Client: Which surface of the target does the binder cover?

Consultant: The target is an IclR-family transcriptional regulator from Halobacteria, possibly just one domain of it. The binder lies along its C-terminal helix and a neighbouring loop. All structures and binding outcomes here come from computation, not measurement.

Client: The binder is an 88-residue miniprotein, and these are the sequences.

Target: MTEKANHPIKSLEKTVAIVESLKRLRSATLQTLAADVELHNSTVHNHLSTLREHEYVVKEGDTYRLSLKFLNVGGVLRNDEPLYEAAKPNVDQLAADTGELATLATHERGLAVVLHRAKGESAVDIDTHVGSQVTLHNSALGKAILAHLPDERIEAIIDHRGLPAITENTITDRAELSAELDQIEERGHAFDDEENWRGLRCIGAPILTEAGAVAGAISLSVPKNRIDSDEDREEYVSQIKNVANLIELRLTYS

Starting binder: RRRRDDRDDDERLAFAARVLGRLLKQLDADDDDDNPEARRLAREMLQLLERLRQMRADGGDEEDIAEIRAEFRRLFREFQSASASRSR

Backbone model:
Amino acid sequence: MTEKANHPIKSLEKTVAIVESLKRLRSATLQTLAADVELHNSTVHNHLSTLREHEYVVKEGDTYRLSLKFLNVGGVLRNDEPLYEAAKPNVDQLAADTGELATLATHERGLAVVLHRAKGESAVDIDTHVGSQVTLHNSALGKAILAHLPDERIEAIIDHRGLPAITENTITDRAELSAELDQIEERGHAFDDEENWRGLRCIGAPILTEAGAVAGAISLSVPKNRIDSDEDREEYVSQIKNVANLIELRLTYS
Amino acid sequence: RRRRDDRDDDERLAFAARVLGRLLKQLDADDDDDNPEARRLAREMLQLLERLRQMRADGGDEEDIAEIRAEFRRLFREFQSASASRSR
């Protein structure tokens, strides 16, 4: 399952590490960046100079950051996703109607990849963004996707990614996860009771294709205290399932 | 190639009919948030899908099938608009 290069290019590996470090740090001096990636200052400087020449890095005084050129690359990728085009208006409307945070994701290489977020009037402010990659087992969004993958694919993903605990409520046992995924497939939606974020309850619905594959999922993220009864929960479930159905129809006839 | 396209179309029609059935059931059950235009459009689309399935089973004329598909797409655009307006 490891996708390791047979003949890795070591200078490229250093460049990737530097880009990933800048993404994490947002803005950093040469010294801070070199320490973070554990490379000599002169080596990091040469990589930054090359990235700067090609306009992937910007220098502002003594600090460096990633260029908005990465946003251009990401924009092309998102615009090519049929799920994004089909789903965006319905996700926006779901957020407006519920007042909550609605999230749309596809999946790639065993991770959910956020394509769109829409904030309703009362939406929580959590640290996710378009392009965020998250593990599948620990969220309503991810579990909705995982439940509709072939069993062999599910096992391969777990073997590769593991089941890291994000909160004390995260499912970290394979048998427990398998039972949860069976229930999700049967009932048509996923529920996440503080499994990814303390204080939040999330509801997810898969977006399926006519071939039976899962194209992605949508979710609502709600503060725990706004789901006081089973009736409150069922209303969110009804709303998200309807939106998923509309998106499925748009995907089929787009 | 043509046979493959026919199988793909049959799968799309069956899937669309199931999805529309779920949507219509939800629209019929929602007394407080009634959307009669969306309900009417969903019913018309289901009727077109049933006619299309029957015509394909009976070996119907390709031109007639294409006309029904075009009408379905037109109704679907109207349905999307009616559903978005009422989801406020």
């Amino acid at each position: 399952m490891t996708e390791k290069a047979n003949h890795p290019i070591k200078s490229l590996e250093k460049t990737v590490a530097i880009v990933e470090s800048l993404k994490r740090l947002r803005s950093a001096t040469l010294q801070t960046l070199a320490a973070d990636v554990e490379l000599h200052n002169s080596t990091v400087h040469n990589h930054l100079s090359t990235l700067r020449e090609h306009e992937y890095v910007v220098k502002e005084g003594d600090t460096y950051r990633l260029s908005l050129k990465f946003l251009n690359v990401g924009g092309v990728l998102r615009n090519d996703e049929p799920l994004y085009e089909a789903a965006k208006p319905n996700v926006d409307q779901l957020a407006a109607d519920t007042g909550e945070l609605a999230t749309l994701a596809t999946h790639e290489r065993g991770l959910a990849v956020v394509l769109h977020r829409a904030k309703g009037e009362s939406a929580v402010d959590i640290d996710t963004h378009v392009g965020s990659q998250v593990t599948l087992h620990n969220s309503a969004l991810g579990k909705a996707i995982l439940a509709h993958l072939p069993d062999e694919r599910i096992e391969a993903i777990i073997d590769h990614r593991g089941l890291p605990a994000i909160t004390e409520n995260t499912i970290t046992d394979r048998a427990e996860l398998s039972a949860e995924l069976d229930q999700i497939e049967e009932r048509g939606h996923a529920f996440d009771d503080e499994e990814n974020w303390r204080g939040l309850r999330c509801i997810g619905a898969p977006i399926l294709t006519e071939a039976g594959a899962v194209a992605g999922a949508i979710s609502l993220s709600v503060p725990k205290n706004r789901i006081d009864s089973d009736e409150d929960r069922e209303e969110y479930v009804s709303q998200i399932k309807n939106v998923a159905n509309l998106i499925e129809l748009r995907l089929t006839y787009s | 190639r043509r046979r493959r396209d026919d199988r793909d179309d049959d799968e799309r029609l069956a899937f669309a009919a199931r999805v529309l059935g779920r949507l219509l059931k939800q629209l019929d059950a929602d007394d407080d948030d009634d959307n009669p235009e969306a309900r009417r459009l969903a019913r018309e689309m289901l009727q077109l899908l049933e006619r299309l399935r029957q015509m394909r089973a009976d070996g119907g004329d390709e031109e007639d099938i294409a006309e029904i598909r075009a009408e379905f797409r037109r109704l679907f655009r109207e349905f999307q608009s009616a559903s978005a307006s009422r989801s406020r």

The first design is E78R, in the binder's third helix, where Glu78 makes no lasting contact with the target. What happens?

Consultant: Predicted affinity is essentially unchanged. Arg78 also stays clear of the target, which probably explains why reversing the charge matters so little. The starting design remains the running best.

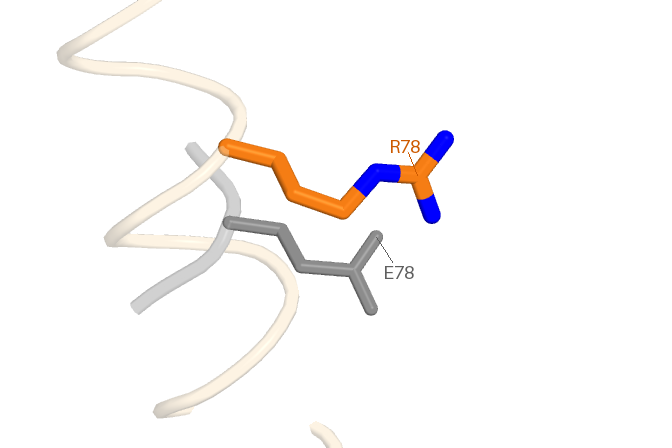
E78R, with no target residue near enough to draw; close-ups show the old side chain in gray, the new in orange and target residues in blue. Throughout, dashed lines are the polar contacts of just the one model drawn; only those that persist from model to model count as bonds in the text.

Client: What about V19Q/F76Y? Val19, in the first helix, touches the target's Asn245 and Leu249; Phe76, in the third, touches Leu249 and Arg250.

Consultant: Predicted affinity falls sharply, and the pair is dropped. The binder cannot be placed reliably, so there are no new contacts to read. A polar amide beside the target's Leu249 could be costly, but this design cannot separate the two changes.

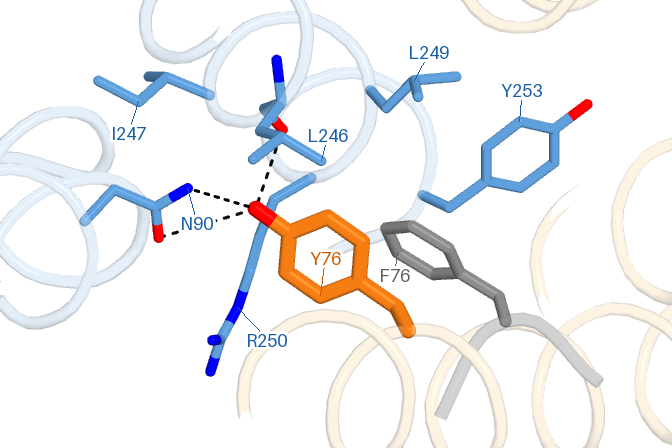
F76Y among the target's Leu246, Leu249, Arg250 and Tyr253.

Client: And Q80M? In the third helix, Gln80 rests against the target's Arg250 and hydrogen-bonds to it.

Consultant: The modelled interaction gets stronger, making this the running best. Met80 meets the target's Leu246, as does the binder's Ser83 now. Covering that leucine with a flexible, nonpolar side chain seems worth more than the hydrogen bond.

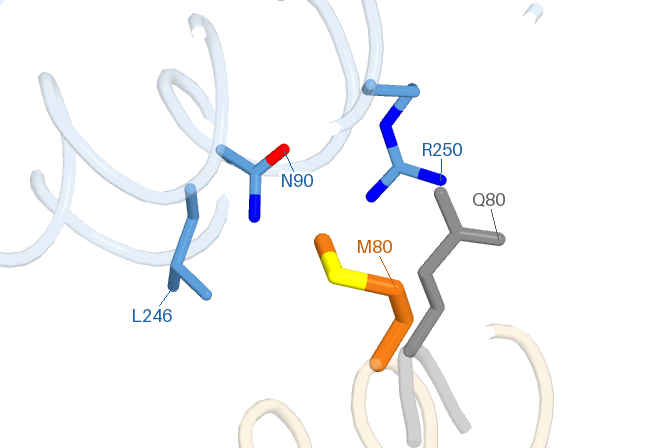
Q80M with the target's Asn90, Leu246 and Arg250.

Client: Next is E11R/A84L. Glu11, in the first helix, grazes the target's Glu210; Ala84, in the third, brushes Gln93.

Consultant: Predicted affinity increases, and both are carried forward. Arg11 lies against Glu210, while Leu84 reaches the target's Pro89 and Asn90. Relief of repulsion between like charges, extra buried surface, or both could be responsible.

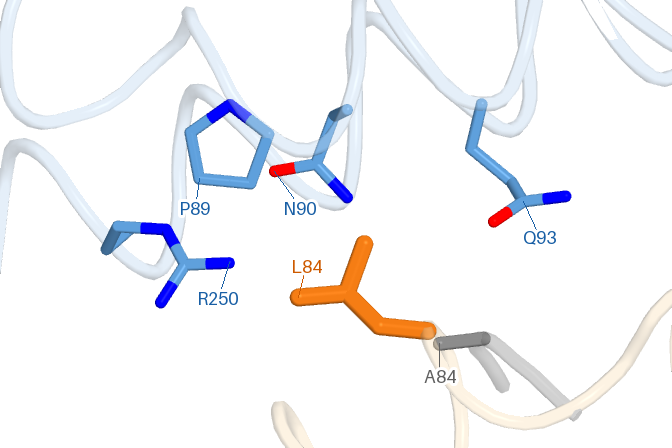
A84L with the target's Pro89, Asn90, Gln93 and Arg250.

Client: What does F76Y do alone? Phe76 now sits against the target's Leu249, Arg250 and Tyr253.

Consultant: The predicted effect is neutral, so Phe76 stays. Tyrosine keeps the same partners, although the binder's Val19 and Leu23 lose some contact. The hydroxyl appears tolerable, which points to V19Q as the likelier problem in the earlier pair, though the background differs.

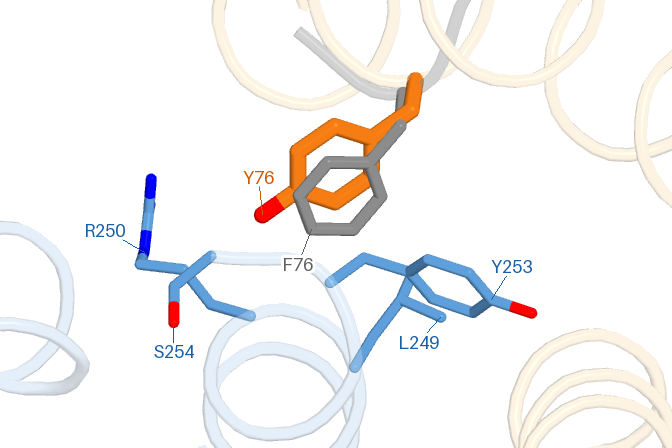
F76Y with the target's Leu249, Arg250 and Tyr253.

Client: And F76E, replacing that same ring with an acid?

Consultant: This design is expected to be a weaker binder and is set aside. Glu76 only skims the target's Arg250 and leaves Leu249 and Tyr253, though the binder's Met80 picks up Leu249. Opposite charge apparently cannot replace the broad face that either aromatic ring offers.

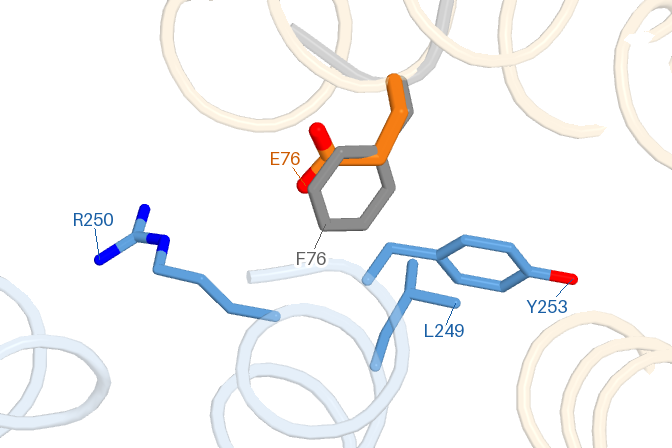
F76E with the target's Leu249, Arg250 and Tyr253.

Client: How about L13V? Leu13, in the first helix, has only a glancing contact with the target's Tyr253.

Consultant: Predicted affinity rises, and Val13 joins the running best. It is just as marginal to Tyr253. Elsewhere, the binder's Phe15 gains the target's Leu208, while Arg12 leaves Glu210. The helix may settle differently, but the contacts give no clear explanation.

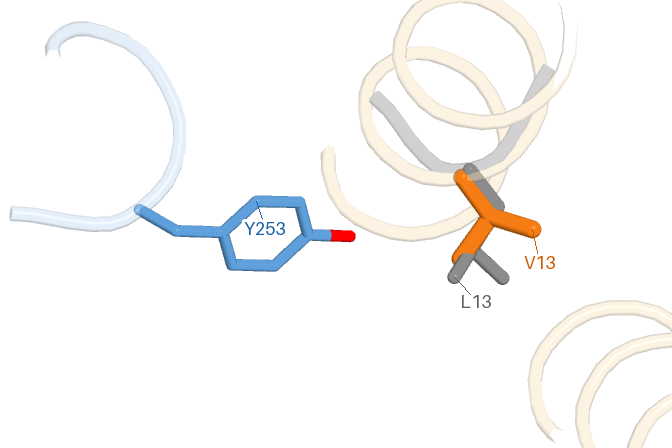
L13V beside the target's Tyr253.

Client: Then F15A/L23I, both in the first helix. Phe15 touches the target's Leu208, Thr209, Glu210 and Glu248; Leu23 touches Asn242, Asn245 and Leu246.

Consultant: The modelled interaction gets weaker, so neither is kept. Ala15 retains only Glu210, and Ile23 only Asn245. Losing the ring and moving the leucine's branch point could each loosen the fit; their shares are unknown.

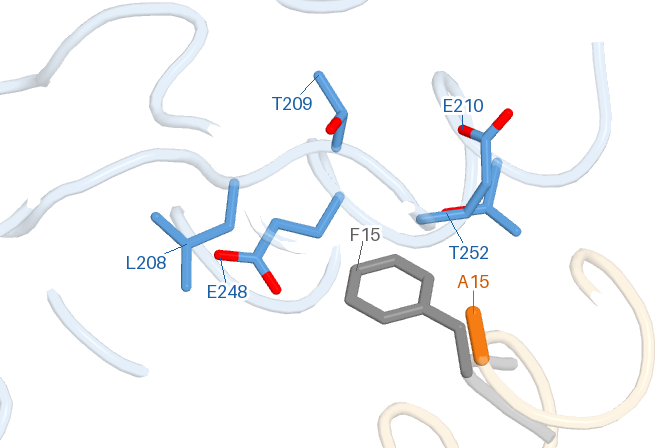
F15A with the target's Leu208, Thr209, Glu210, Glu248 and Thr252.

Client: What about Q26N? Gln26, late in the first helix, leans on the target's Asn242.

Consultant: Predicted affinity holds about level, and the running best stands. The shorter Asn26 hardly reaches Asn242, and the binder's Phe15 slips off Leu208. Neither contact seems decisive by itself.

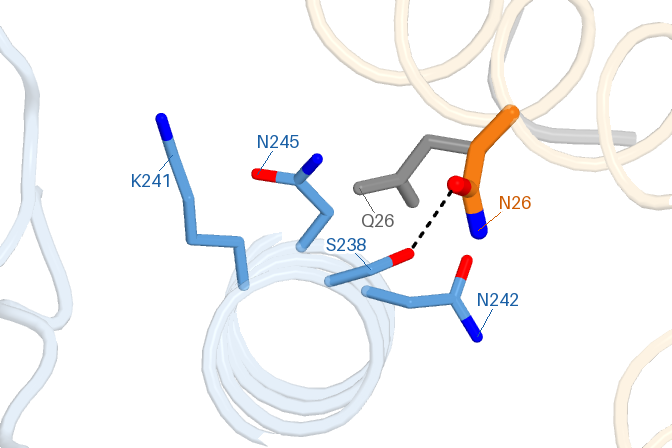
Q26N with the target's Ser238, Lys241, Asn242 and Asn245.

Client: And F15T alone, where the phenylalanine spans the target's Leu208 to Glu210 and Glu248?

Consultant: The predicted effect is strongly negative, so Phe15 stays. Thr15 hydrogen-bonds to the backbone of Glu210 and touches the target's Thr252, but gives up Leu208, Thr209 and Glu248. The binder's Arg12 and Leu23 also lose contacts. A small side chain probably cannot fill the space between loop and helix, though that does not explain why the alanine design suffers less.

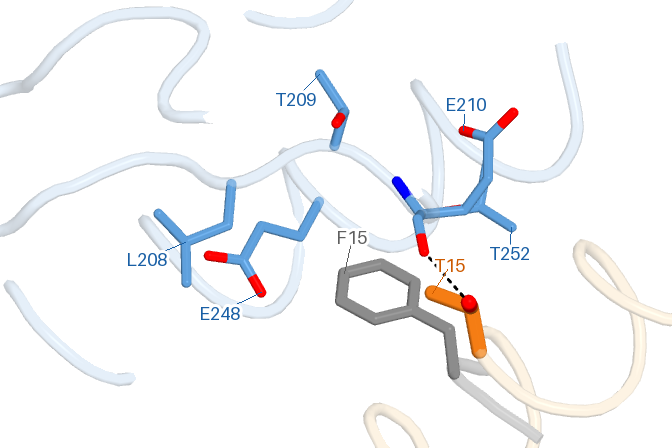
F15T with the target's Leu208, Thr209, Glu210, Glu248 and Thr252.

Client: Next, Q26K/R73M. Gln26 contacts the target's Asn242, and Arg73, in the third helix, just grazes Tyr253.

Consultant: The design is expected to be a stronger binder and becomes the running best. Lys26 keeps Asn242, while Met73 settles against Tyr253. Methionine suits an aromatic face, so it is a plausible contributor, but neither change is tested alone.

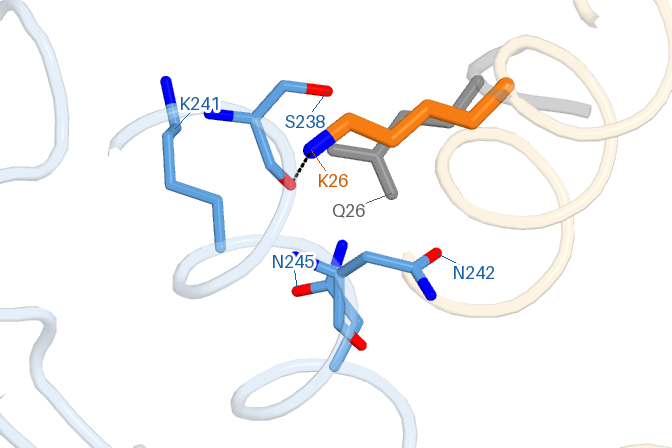
Q26K with the target's Ser238, Lys241, Asn242 and Asn245.

Client: What does F79L do? In the third helix, Phe79 covers the target's Leu246 and Leu249.

Consultant: Predicted affinity decreases, and the change is discarded. Leu79 reaches only Leu246. The binder's Val19 gains Glu248 and Leu249, but Leu23 loses Asn245 and Leu246. Being nonpolar seems insufficient here; the ring's reach probably matters.

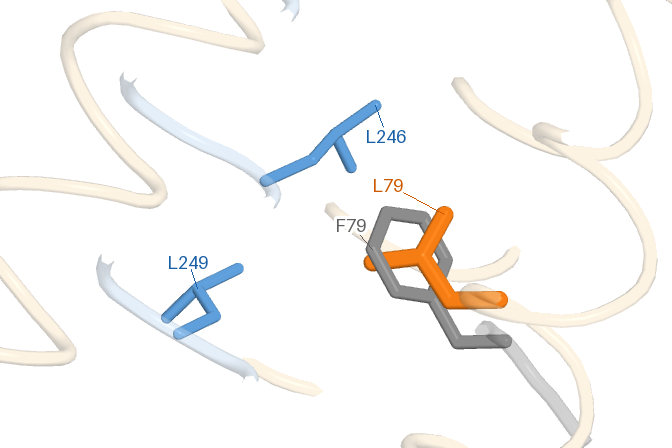
F79L with the target's Leu246 and Leu249.

Client: And D30Q/S87N? Both are binder loop residues without a persistent target contact.

Consultant: The modelled interaction is much the same, and neither is adopted. Gln30 and Asn87 also stay off the target, presumably facing solvent.

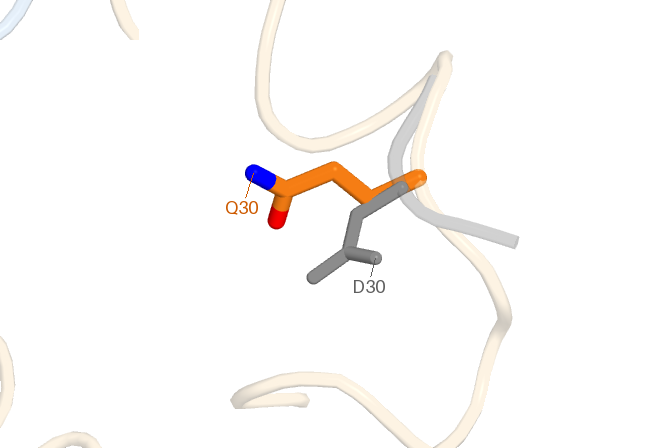
D30Q, with no target residue close enough to show.

Client: How about D8E? Asp8, early in the first helix, has no regular partner on the target.

Consultant: Predicted affinity hardly moves, so Asp8 remains. Glu8 keeps the charge, and its extra length finds no partner either.

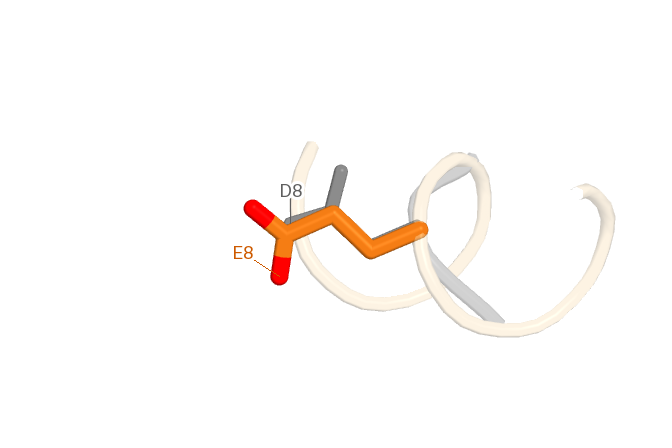
D8E, with no target residue within drawing range.

Client: Then F15R/S83F. Phe15 sits between the target's loop and Glu248, and Ser83, in the third helix, touches Leu246.

Consultant: Predicted affinity falls steeply, and both are rejected. No dependable bound arrangement emerges. Arg15 may be a poor substitute for the ring despite the nearby glutamates, or Phe83 may crowd the interface; the pair leaves that unresolved.

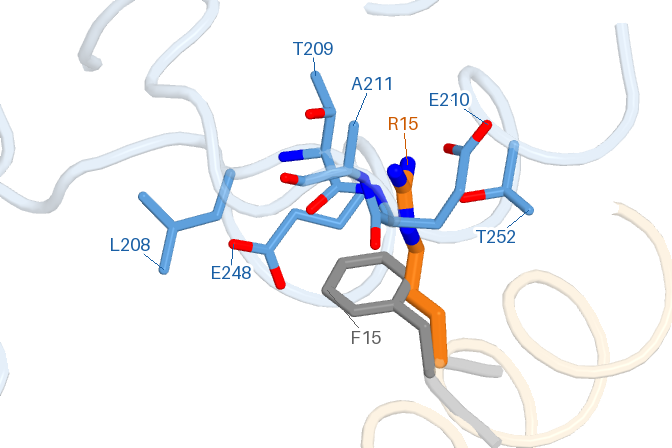
F15R laid onto the earlier design's pose, with the target's Leu208, Thr209, Glu210 and Glu248.

Client: What about D30Q by itself, at that loop position away from the target?

Consultant: The predicted effect is negligible, leaving the running best as it is. Gln30 still has no partner. The binder's Lys26 and Ser87 gain hydrogen bonds to the target's Ser238 and Asp97, while Leu23 loses Asn242, with no evident net benefit.

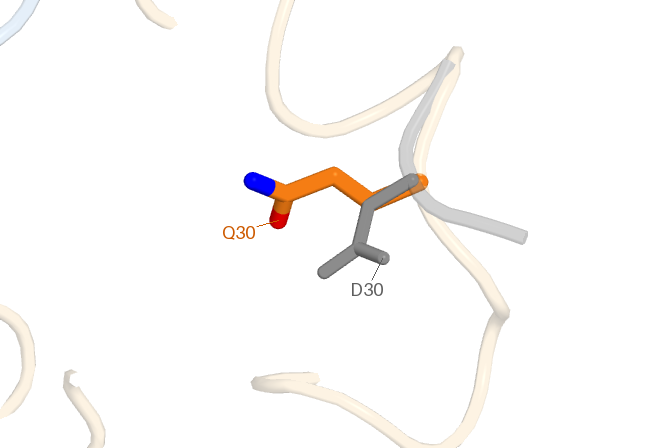
D30Q, without any target residue near enough to draw.

Client: And R12P/R22L, in the first helix? Arg12 lies against the target's Thr252 and Tyr253, and Arg22 forms a salt bridge with Glu248.

Consultant: The modelled interaction gets weaker, and the pair is not kept. Pro12 only brushes Glu210, Thr252 and Tyr253, Leu22 touches Asn245 without the salt bridge, and the binder's Phe15 loses Leu208. Proline may disturb the helix, and losing the charge pair may also cost something.

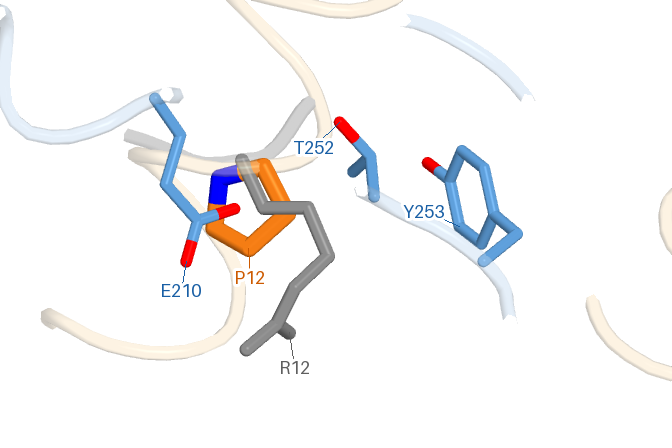
R12P with the target's Glu210, Thr252 and Tyr253.

Client: Which design is best overall?

Consultant: The one carrying E11R/L13V/Q26K/R73M/Q80M/A84L. It is expected to be a much stronger binder than the start, with a confidently modelled interface.

Final binder: RRRRDDRDDDRRVAFAARVLGRLLKKLDADDDDDNPEARRLAREMLQLLERLRQMRADGGDEEDIAEIRAEFMRLFREFMSASLSRSR

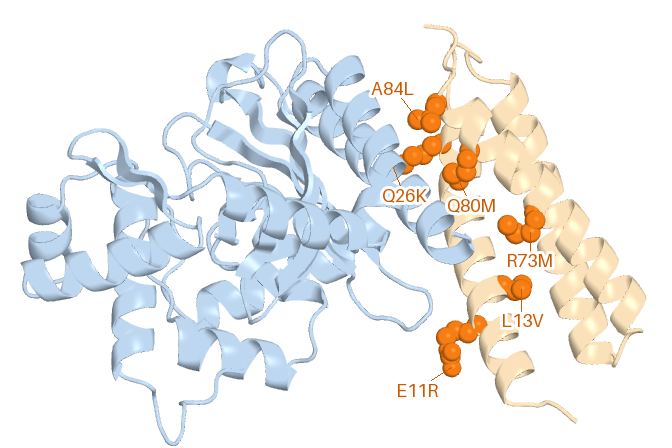
The final complex, with the target in pale blue, the binder in pale orange and side chains that differ from the start as orange spheres.

Client: So what does this target want from a binder?

Consultant: The predictions favor nonpolar coverage of its C-terminal helix, especially Leu246, Leu249 and Tyr253. On the binder, that means an aromatic ring at 76, phenylalanine over leucine at 79, and methionine at 80. Phe15 is favored between that helix and the loop, with Val19 and Leu23 retained alongside it. Valine is preferred to leucine at 13, for unclear reasons.

Around this core, the best design has Arg11 by the target's Glu210, Arg12 and Met73 on Tyr253, Arg22 paired with Glu248, Lys26 on Asn242, and Leu84 on Pro89 and Asn90. Support for those comes only from paired changes.

The predictions disfavor shrinking the rings at 15 or 79, an acid at 76 and, less certainly, glutamine at 19 or proline at 12. The changes tried at 8, 30, 78 and 87 make little difference. Overall, they favor well-fitted nonpolar surface over an added hydrogen bond or charge that sacrifices it.